A lone arginine, the only one in the target sequence, stood in a loop beside the mostly helical site considered here. The target was an Initiator Rep protein domain-containing protein from Acinetobacter, possibly a single domain of it, and the binder was an antibody Fv. All structures and outcomes were predicted computationally, and none was confirmed by experiment.

Target: MHSFSVKELDQLIENDLKEKKKSSKLLIGYKLFNDLMNDPKFYAEVTDSALSATKRKYKNLKIKITTDKYQLHFE

Starting design: VH: QVQLVQSGAEVKKPGASVKVSCRASGYTILDYALHWVRQAPGQGLEWMGWSWADDGSTNYTQKFQGRVTLTTDTSINTAYMELSRLRPDDTAVYYCARALEEYFFGPALDPWGQGTLVTVSS VL: QSVLTQPPSASGSPGQSVTISCTGTSNDIRLLRLASWYQHHPGKAPKLMIYEVTKRPSGVPDRFSGSKSGNTASLTVSGLQAEDEADYYCNSALNRRQVVFGGGTKLTVL

Predicted complex (target, then binder):
Amino acid sequence: MHSFSVKELDQLIENDLKEKKKSSKLLIGYKLFNDLMNDPKFYAEVTDSALSATKRKYKNLKIKITTDKYQLHFE
Amino acid sequence: QVQLVQSGAEVKKPGASVKVSCRASGYTILDYALHWVRQAPGQGLEWMGWSWADDGSTNYTQKFQGRVTLTTDTSINTAYMELSRLRPDDTAVYYCARALEEYFFGPALDPWGQGTLVTVSS
Amino acid sequence: QSVLTQPPSASGSPGQSVTISCTGTSNDIRLLRLASWYQHHPGKAPKLMIYEVTKRPSGVPDRFSGSKSGNTASLTVSGLQAEDEADYYCNSALNRRQVVFGGGTKLTVL
């Protein structure tokens, strides 16, 4: 089974930006979040952003971890 | 009120095993990783590992790999740490401690159990 | 022995400020990005004072503050009080799944 990657996430973020949807949040299911945290770049950016704000961010989107295991939703 | 209540003190002989329980209240162990930390007499805090009841995943320091087993019983909201092949230098107070945030495996730990003294002597 | 080094002791008089350091033994500045601090009175459970370098949990007074520069995290206790006399530990993530504690600092209030 193919697992969802940070590269795939980056493509979705790029597509969201191209479509000018003005998203400010990224809702990520907790299992998906843990999978993404295995990527060193995602891990570093998420953990570094915690130092500068009360919310964790990835590519300027605020991260909300949700109880739906594999949710991925732009808001 | 979130609480972690641990089982009582134990005295063991070298070569035996010990199993310490940690009963959680005020939250479900399915949502938060549970860490185990020990402190030998005159020593600092030593991280042993964590478990997560949702999927049964665990991580241990290399020092304890092969001797420590972390398990959970979700029906009674309780976690267990079992340490085998005990040596006198395993004498320590053993703490369970909850990850601060659900679904995040960072090093912040709150709350802590009251601790369980395990004494290993001949 | 720990990858996080703390001074073994620190002291200050009531009302003063004391800063306790926690330094990674390598030049890996990423080691301290998730640093947390714990107060430990003998016979009691450790208490979380600071997490994610600068953040205070609810109920921790604002005279406890944290900071980081390079591969050193710091805990500052201002307005020192007698009950602040305790052992203080830092910890951080060694990697995505592993945690390490510093060796601890005994704070004495003179």
């Amino acid at each position: 089974m193919h697992s969802f990657s940070v590269k795939e996430l980056d493509q979705l973020i790029e597509n969201d930006l191209k479509e000018k949807k003005k998203s400010s949040k990224l809702l990520i299911g907790y299992k998906l979040f843990n999978d993404l945290m295995n990527d060193p770049k995602f891990y570093a950016e998420v953990t570094d952003s915690a130092l500068s704000a009360t919310k964790r961010k990835y590519k300027n989107l605020k991260i909300k971890i949700t109880t739906d295991k594999y949710q991925l939703h732009f808001e | 009120q979130v609480q972690l209540v641990q089982s009582g003190a134990e005295v063991k002989k070298p070569g035996a095993s010990v199993k310490v329980s940690c009963r959680a209240s005020g939250y479900t162990i399915l949502d938060y990783a549970l860490h185990w930390v020990r402190q030998a007499p005159g020593q600092g805090l030593e991280w042993m590992g964590w478990s997560w009841a949702d999927d049964g995943s665990t991580n241990y320091t290399q020092k304890f790999q092969g001797r420590v087993t972390l398990t959970t019983d979700t029906s009674i909201n309780t976690a267990y740490m079992e340490l085998s092949r005990l040596r006198p230098d395993d004498t320590a107070v053993y703490y369970c401690a909850r990850a601060l945030e659900e679904y995040f495996f960072g090093p912040a730990l709150d709350p802590w159990g009251q601790g369980t003294l395990v004494t290993v002597s001949s | 022995q720990s990858v996080l080094t703390q001074p073994p002791s620190a002291s200050g008089s009531p009302g003063q400020s004391v800063t306790i350091s926690c330094t990674g033994t390598s030049n890996d500045i990423r080691l301290l990005r998730l640093a947390s601090w714990y107060q430990h009175h003998p016979g009691k459970a450790p208490k979380l004072m600071i997490y994610e370098v600068t953040k205070r949990p609810s109920g921790v007074p604002d005279r406890f503050s944290g900071s980081k520069s390079g591969n050193t995290a710091s805990l500052t206790v201002s307005g020192l009080q007698a009950e602040d006399e305790a052992d203080y530990y830092c910890n951080s993530a060694l990697n995505r799944r592993q945690v390490v504690f510093g060796g601890g600092t005994k704070l004495t209030v003179l």

Binder residues carry H: or L: for the heavy or light chain, numbered sequentially along each; unprefixed residues are the target's. Each mutant was built on and compared with the reference, the best design up to that point.

## Mutant 1

H:Tyr103 to Asn changed CDR-H3 of the starting design, which had no reliable binding pose and so no assignable contacts. The mutant ranked lower and was dropped. It was not confidently placed either, leaving the decline unexplained.

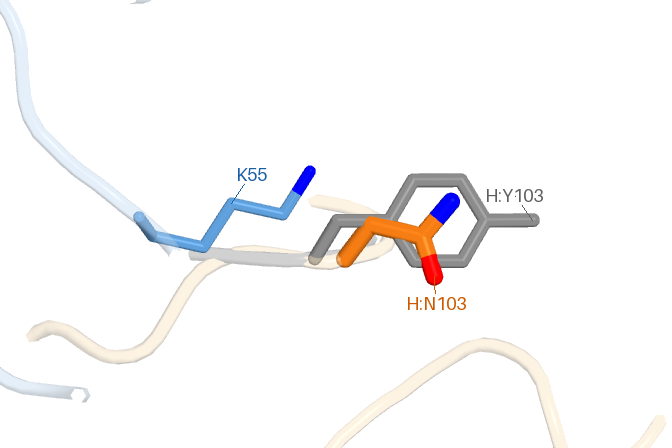
H:Tyr103 to Asn near Lys55, with the old binder overlaid on the new pose (old side chain gray, new orange, target residues blue). These views use one predicted model apiece and draw its polar contacts as dashes; the text follows the consensus of the predictions, so the two can differ.

## Mutant 2

L:Glu52 to Asp in CDR-L2 accompanied L:Arg96 to Tyr in CDR-L3; neither original residue had a known partner. The pair scored far above the start and became the reference. A defined pose emerged, with L:Asp52 salt-bridged to Arg56 and L:Tyr96 against Asn34, Met37 and Tyr43. Charge pairing and aromatic packing plausibly both helped, though their shares could not be separated.

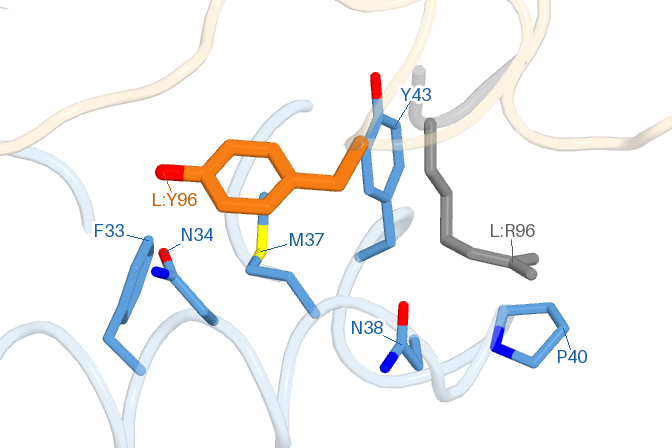
L:Arg96 to Tyr, with Asn34, Met37 and Tyr43.

## Mutant 3

H:Phe104 to Trp enlarged a ring lying on Phe33 and Arg56, while L:Tyr96 to Ser removed the one on Asn34, Met37 and Tyr43. The calculation strongly disfavored the combination, and the reference stood. The pose became uncertain, perhaps through crowding at the first position, lost packing at the second, or both.

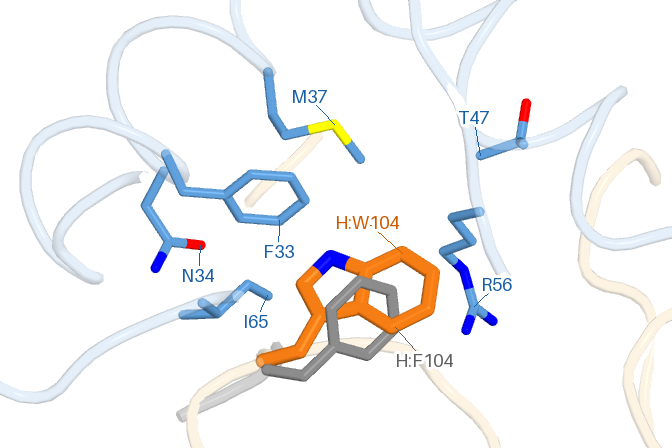
H:Phe104 to Trp, with Phe33, Met37 and Arg56.

## Mutant 4

H:Glu101 to Tyr replaced a CDR-H3 residue that formed a salt bridge with Arg56. This was a much poorer predicted binder and was discarded. No dependable pose remained, suggesting that a neutral ring could not stand in for the carboxylate beside the arginine.

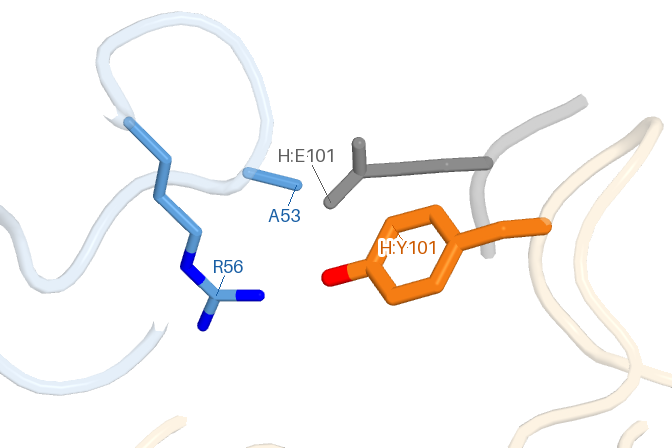
H:Glu101 to Tyr, with Ala53 and Arg56.

## Mutant 5

L:Leu34 to Phe altered a CDR-L1 side chain resting on Tyr43 and Thr47. It ranked far below the reference, so leucine stayed. The binder could no longer be placed with confidence; a rigid, flat ring probably fitted badly where branched leucine had met the helix.

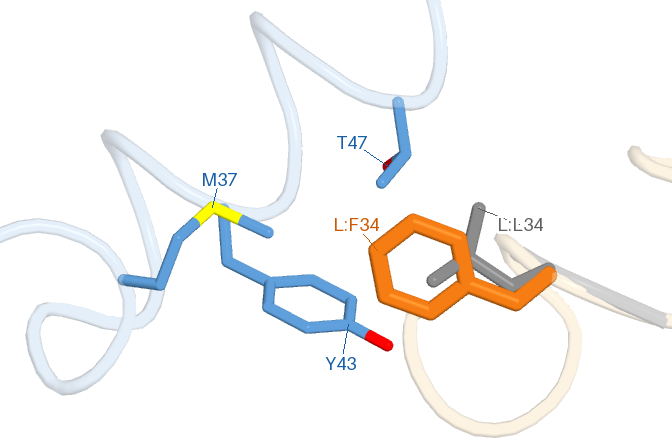
L:Leu34 to Phe overlaid on the reference pose, with Met37, Tyr43 and Thr47.

## Mutant 6

L:Tyr96 to Leu put an aliphatic group in place of the ring contacting Asn34, Met37 and Tyr43. The mutant scored below the reference and was set aside. The pose shifted: leucine met Phe33 and H:Phe104 reached Ile65, but L:Ile29 and L:Arg30 left Pro40, and the latter lost its hydrogen bond to the Asn38 backbone. The broad ring apparently helped hold the light chain in register.

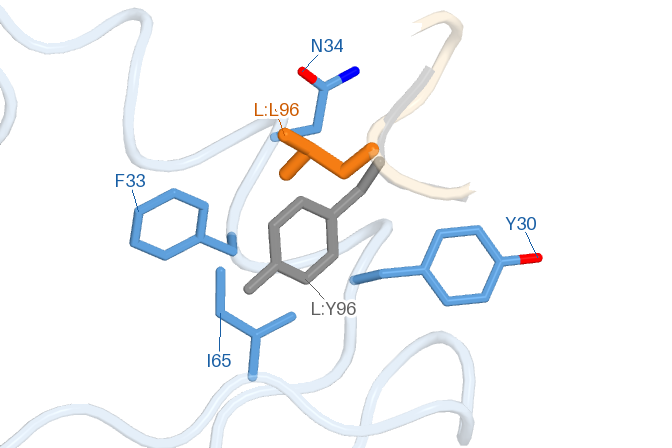
L:Tyr96 to Leu, with the old binder overlaid on the new pose near Phe33 and Asn34.

## Mutant 7

L:Leu34 to Tyr returned to the contact with Tyr43 and Thr47. It too was heavily disfavored by the calculation and was not kept. Again no trustworthy pose appeared, so a hydroxyl evidently did not offset the ring's likely misfit.

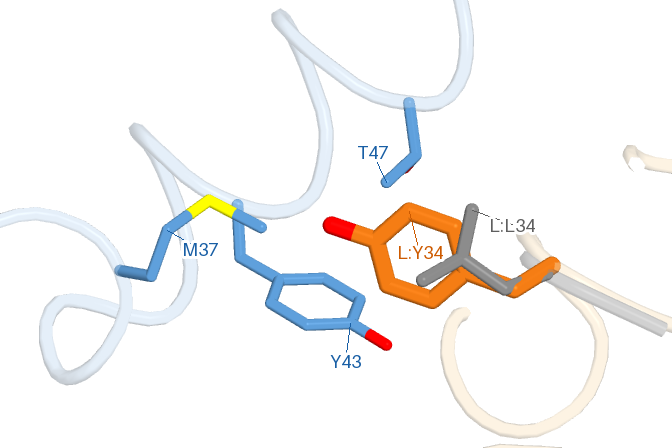
L:Leu34 to Tyr overlaid on the reference pose, with Met37, Tyr43 and Thr47.

## Mutant 8

H:Glu101 to Asp and L:Asp52 to Leu changed both salt-bridge partners of Arg56. The mutant ranked much lower, leaving the reference unchanged. Its placement was unreliable. Shortening one acid and removing the other may have left the arginine poorly compensated, but neither substitution was tested alone.

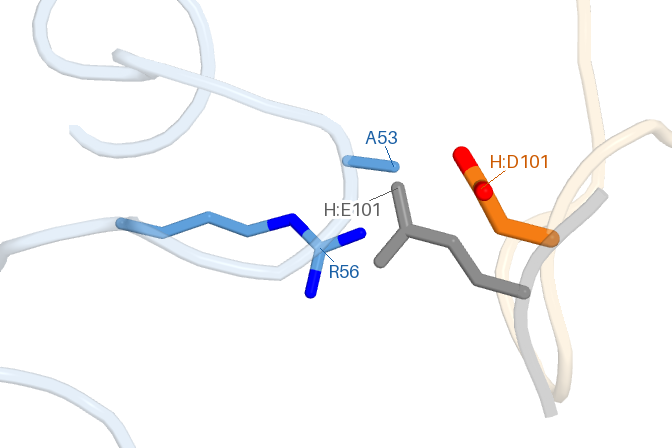
H:Glu101 to Asp, with Ala53 and Arg56.

## Mutant 9

H:Phe104 to Leu altered the contact with Phe33 and Arg56, and L:Arg97 to Gln replaced a residue that only grazed Asn38. The result was a poorer predicted binder and went no further. Glutamine still grazed Asn38, while leucine kept Phe33 but traded Arg56 for Ile65. H:Ser57 gained a hydrogen bond to Lys31, and L:Asp52 lost its salt bridge. The phenyl ring may have been steadying Arg56 for that pairing.

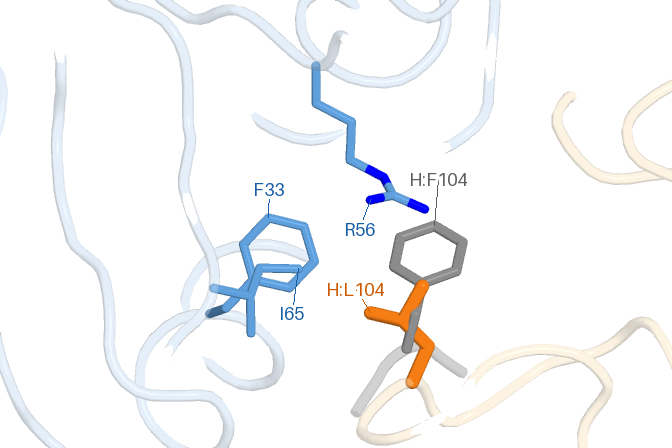
H:Phe104 to Leu, with Phe33, Arg56 and Ile65.

## Mutant 10

H:Phe104 to Ile, at Phe33 and Arg56, was combined with L:Leu34 to His, at Tyr43 and Thr47. Together they scored far below the reference and were rejected. No firm pose was found. The earlier rings at L:34 made histidine a suspect, although isoleucine could also have contributed.

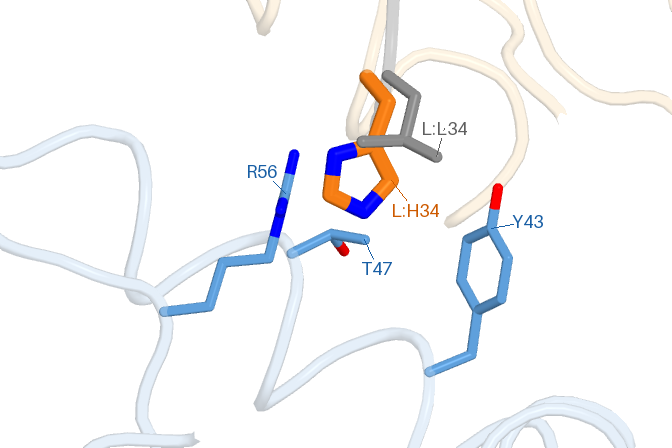
L:Leu34 to His overlaid on the reference pose, with Tyr43, Thr47 and Arg56.

## Mutant 11

H:Asp55 to Asn neutralized a CDR-H2 residue packed against and salt-bridged to Lys31. H:Tyr103 to Phe trimmed a ring touching Tyr30 and Thr67. The calculation disfavored this mutant, and the reference held. Asparagine turned to hydrogen-bond with Tyr30, phenylalanine lay on Ile65 and Thr67, and H:Glu101 reached Ala53. These contacts may not have repaid the lost charge pair.

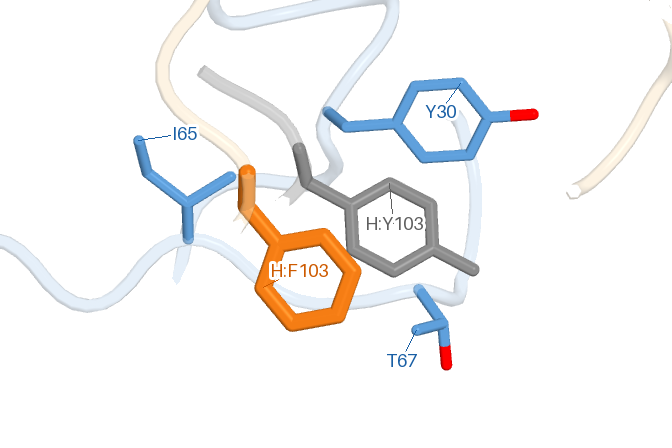
H:Tyr103 to Phe, with Tyr30, Ile65 and Thr67.

## Mutant 12

L:Arg30 to Phe replaced a CDR-L1 residue that hydrogen-bonded to the Asn38 backbone and leaned on Pro40 and Tyr43. It ranked higher and became the reference. Phenylalanine gave up the hydrogen bond but kept the packing; elsewhere, the H:Tyr103 backbone bonded to Asn34 and L:Arg33 met Asp48. Proline and tyrosine offer good surfaces for an aromatic ring, which probably suited them better than a flexible, charged chain.

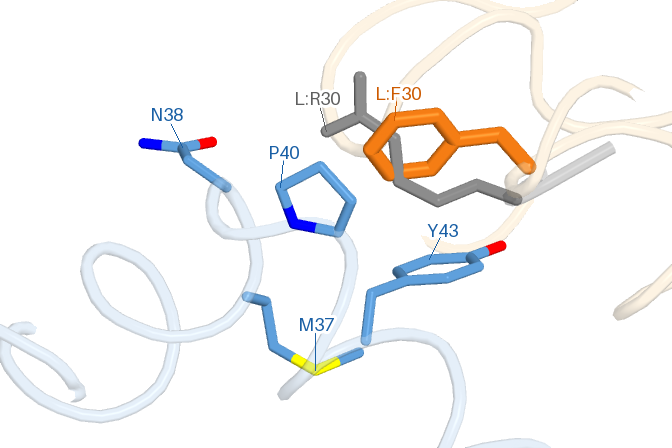
L:Arg30 to Phe, with Asn38, Pro40 and Tyr43.

## Mutant 13

L:Phe30 to Tyr, on Pro40 and Tyr43, came with L:Leu34 to Trp, on Tyr43 and Thr47. This much poorer predicted binder was abandoned. Confidence in the pose disappeared, as with every other ring at L:34, so little could be concluded about tyrosine at L:30.

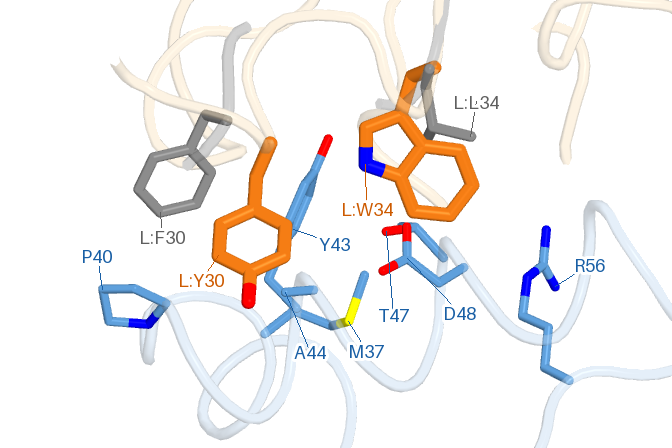
L:Leu34 to Trp and L:Phe30 to Tyr overlaid on the reference pose, with Pro40, Tyr43 and Thr47.

## Mutant 14

H:Asp31 to Lys changed a CDR-H1 residue with no consistent target contact. H:Tyr103 to Leu replaced one that lay on Tyr30 and Thr67 and bonded to Asn34 through its backbone. The mutant scored above the reference and took its place.

Lysine merely brushed Thr67, whereas leucine nestled against Tyr30, Ile65, Thr66 and Thr67, without the Asn34 bond. H:Trp52 gained a hydrogen bond to Tyr30, H:Asp54 switched its salt bridge from Lys31 to Lys69, and L:Lys55 bonded to the Ala53 backbone. H:Phe104 left Met37. Leucine's fit against the strand was a plausible cause, though the paired substitution prevented firm attribution.

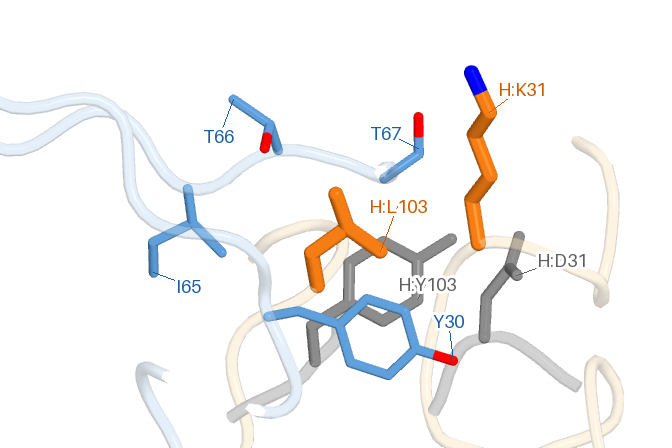
H:Tyr103 to Leu and H:Asp31 to Lys, with Tyr30, Ile65, Thr66 and Thr67.

## Mutant 15

H:Leu103 to Phe altered the contact with Tyr30 and Ile65 through Thr67, and H:Phe104 to Gln that with Phe33 and Arg56. The pair ranked lower and was not retained. Phenylalanine kept Tyr30 and bonded to Asn34 through its backbone, but left the strand. Glutamine touched Phe33 and hydrogen-bonded to Arg56. H:Asp54 returned from Lys69 to Lys31, and H:Trp52 lost its bond to Tyr30. The new polar contacts seemingly did not make up for lost packing.

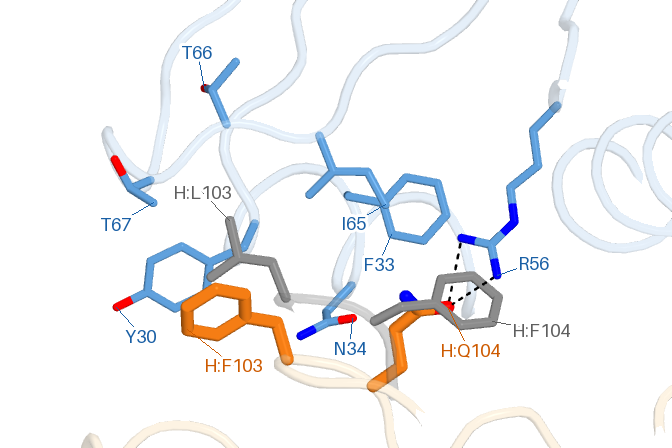
H:Leu103 to Phe and H:Phe104 to Gln, with Tyr30, Phe33, Arg56 and Ile65.

## Mutant 16

H:Asp55 to Ala removed the acid paired with Lys31, and L:Ile29 to Met changed a residue on Pro40 and Ala44. The calculation sharply disfavored them, and both were dropped. Alanine touched Tyr30 and bonded to Lys31 through its backbone; methionine kept only Pro40. The links from H:Trp52 to Tyr30 and H:Asp54 to Lys69 also broke, so both ends of the interface probably weakened.

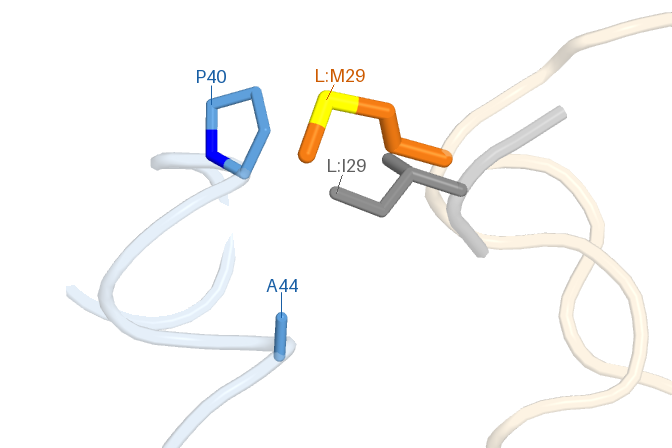
L:Ile29 to Met, with Pro40 and Ala44.

## Mutant 17

L:Arg33 to Lys replaced a residue that lay along Tyr43 and Ala44, bonded to the Ala44 backbone and paired with Asp48. L:Tyr96 to Ala removed the ring on Phe33, Asn34, Met37 and Tyr43. The mutant scored far below the reference, which stayed. Lysine retained Tyr43 and Asp48 but lost Ala44, and alanine reached only Met37 and Asn38. L:Leu34 also left Tyr43. Thinner packing over the helices was the likely cost.

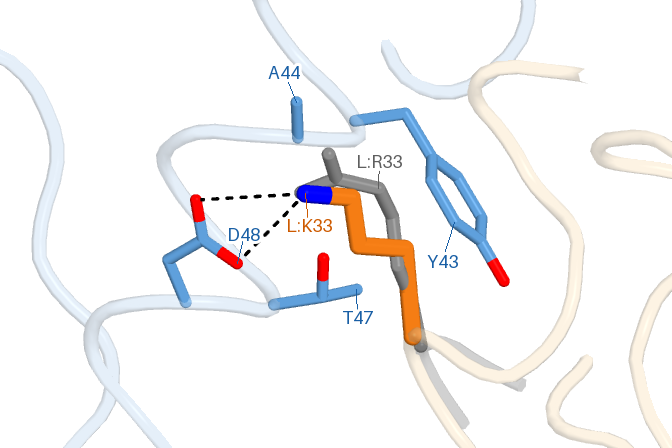
L:Arg33 to Lys, with Tyr43, Ala44 and Asp48.

## Mutant 18

H:Asp54 to Phe replaced an acid bonded to Tyr30 and Lys69, while H:Asp55 to Ser replaced the partner of Lys31. This was a far poorer predicted binder and was not adopted. Phenylalanine rested on Tyr30 and Thr67, from which H:Leu103 withdrew, and serine scarcely reached Tyr30. Losing the salt bridges to the lysines probably outweighed the added ring.

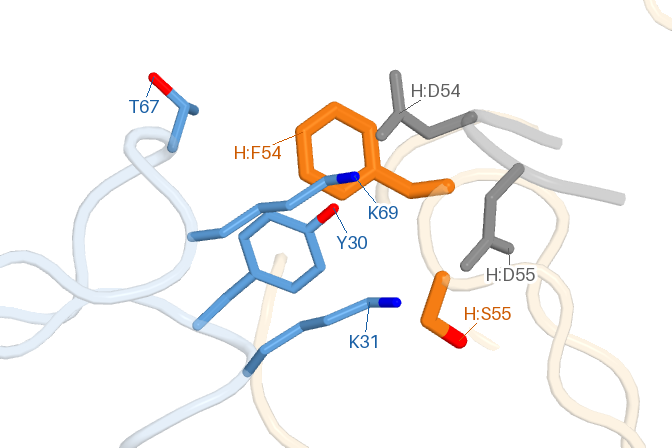
H:Asp54 to Phe and H:Asp55 to Ser, with Tyr30, Lys31, Thr67 and Lys69.

## The final design

Mutant 14 was the best overall, ranking far above the start with a confidently predicted interface. It carried H:Asp31 to Lys, H:Tyr103 to Leu, L:Arg30 to Phe, L:Glu52 to Asp and L:Arg96 to Tyr.

Final design: VH: QVQLVQSGAEVKKPGASVKVSCRASGYTILKYALHWVRQAPGQGLEWMGWSWADDGSTNYTQKFQGRVTLTTDTSINTAYMELSRLRPDDTAVYYCARALEELFFGPALDPWGQGTLVTVSS VL: QSVLTQPPSASGSPGQSVTISCTGTSNDIFLLRLASWYQHHPGKAPKLMIYDVTKRPSGVPDRFSGSKSGNTASLTVSGLQAEDEADYYCNSALNYRQVVFGGGTKLTVL

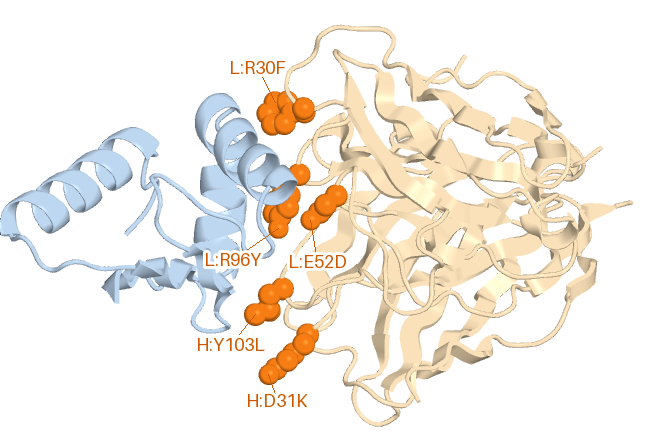
The final complex, with the target pale blue, the binder pale orange and side chains differing from the start as orange spheres.

## What the predictions favored

The predictions favored acids facing the target's basic residues: H:Glu101 and L:Asp52 at Arg56, H:Asp55 at Lys31, and H:Asp54 at Lys69. Between them, H:Phe104 covered Phe33 and Arg56, and H:Leu103 spanned Tyr30 and the strand at Ile65.

On the helices, they favored aromatic rings at L:96, over Met37 and Tyr43, and at L:30, over Pro40. Branched aliphatic residues sat at L:29 and L:34, and L:Arg33 paired with Asp48.

Single substitutions gave the clearest warnings, against aromatic rings at L:34, leucine at L:96 and tyrosine at H:101. Replacing H:Phe104 or removing the CDR-H2 acids was also disfavored whenever tried, though always alongside another substitution.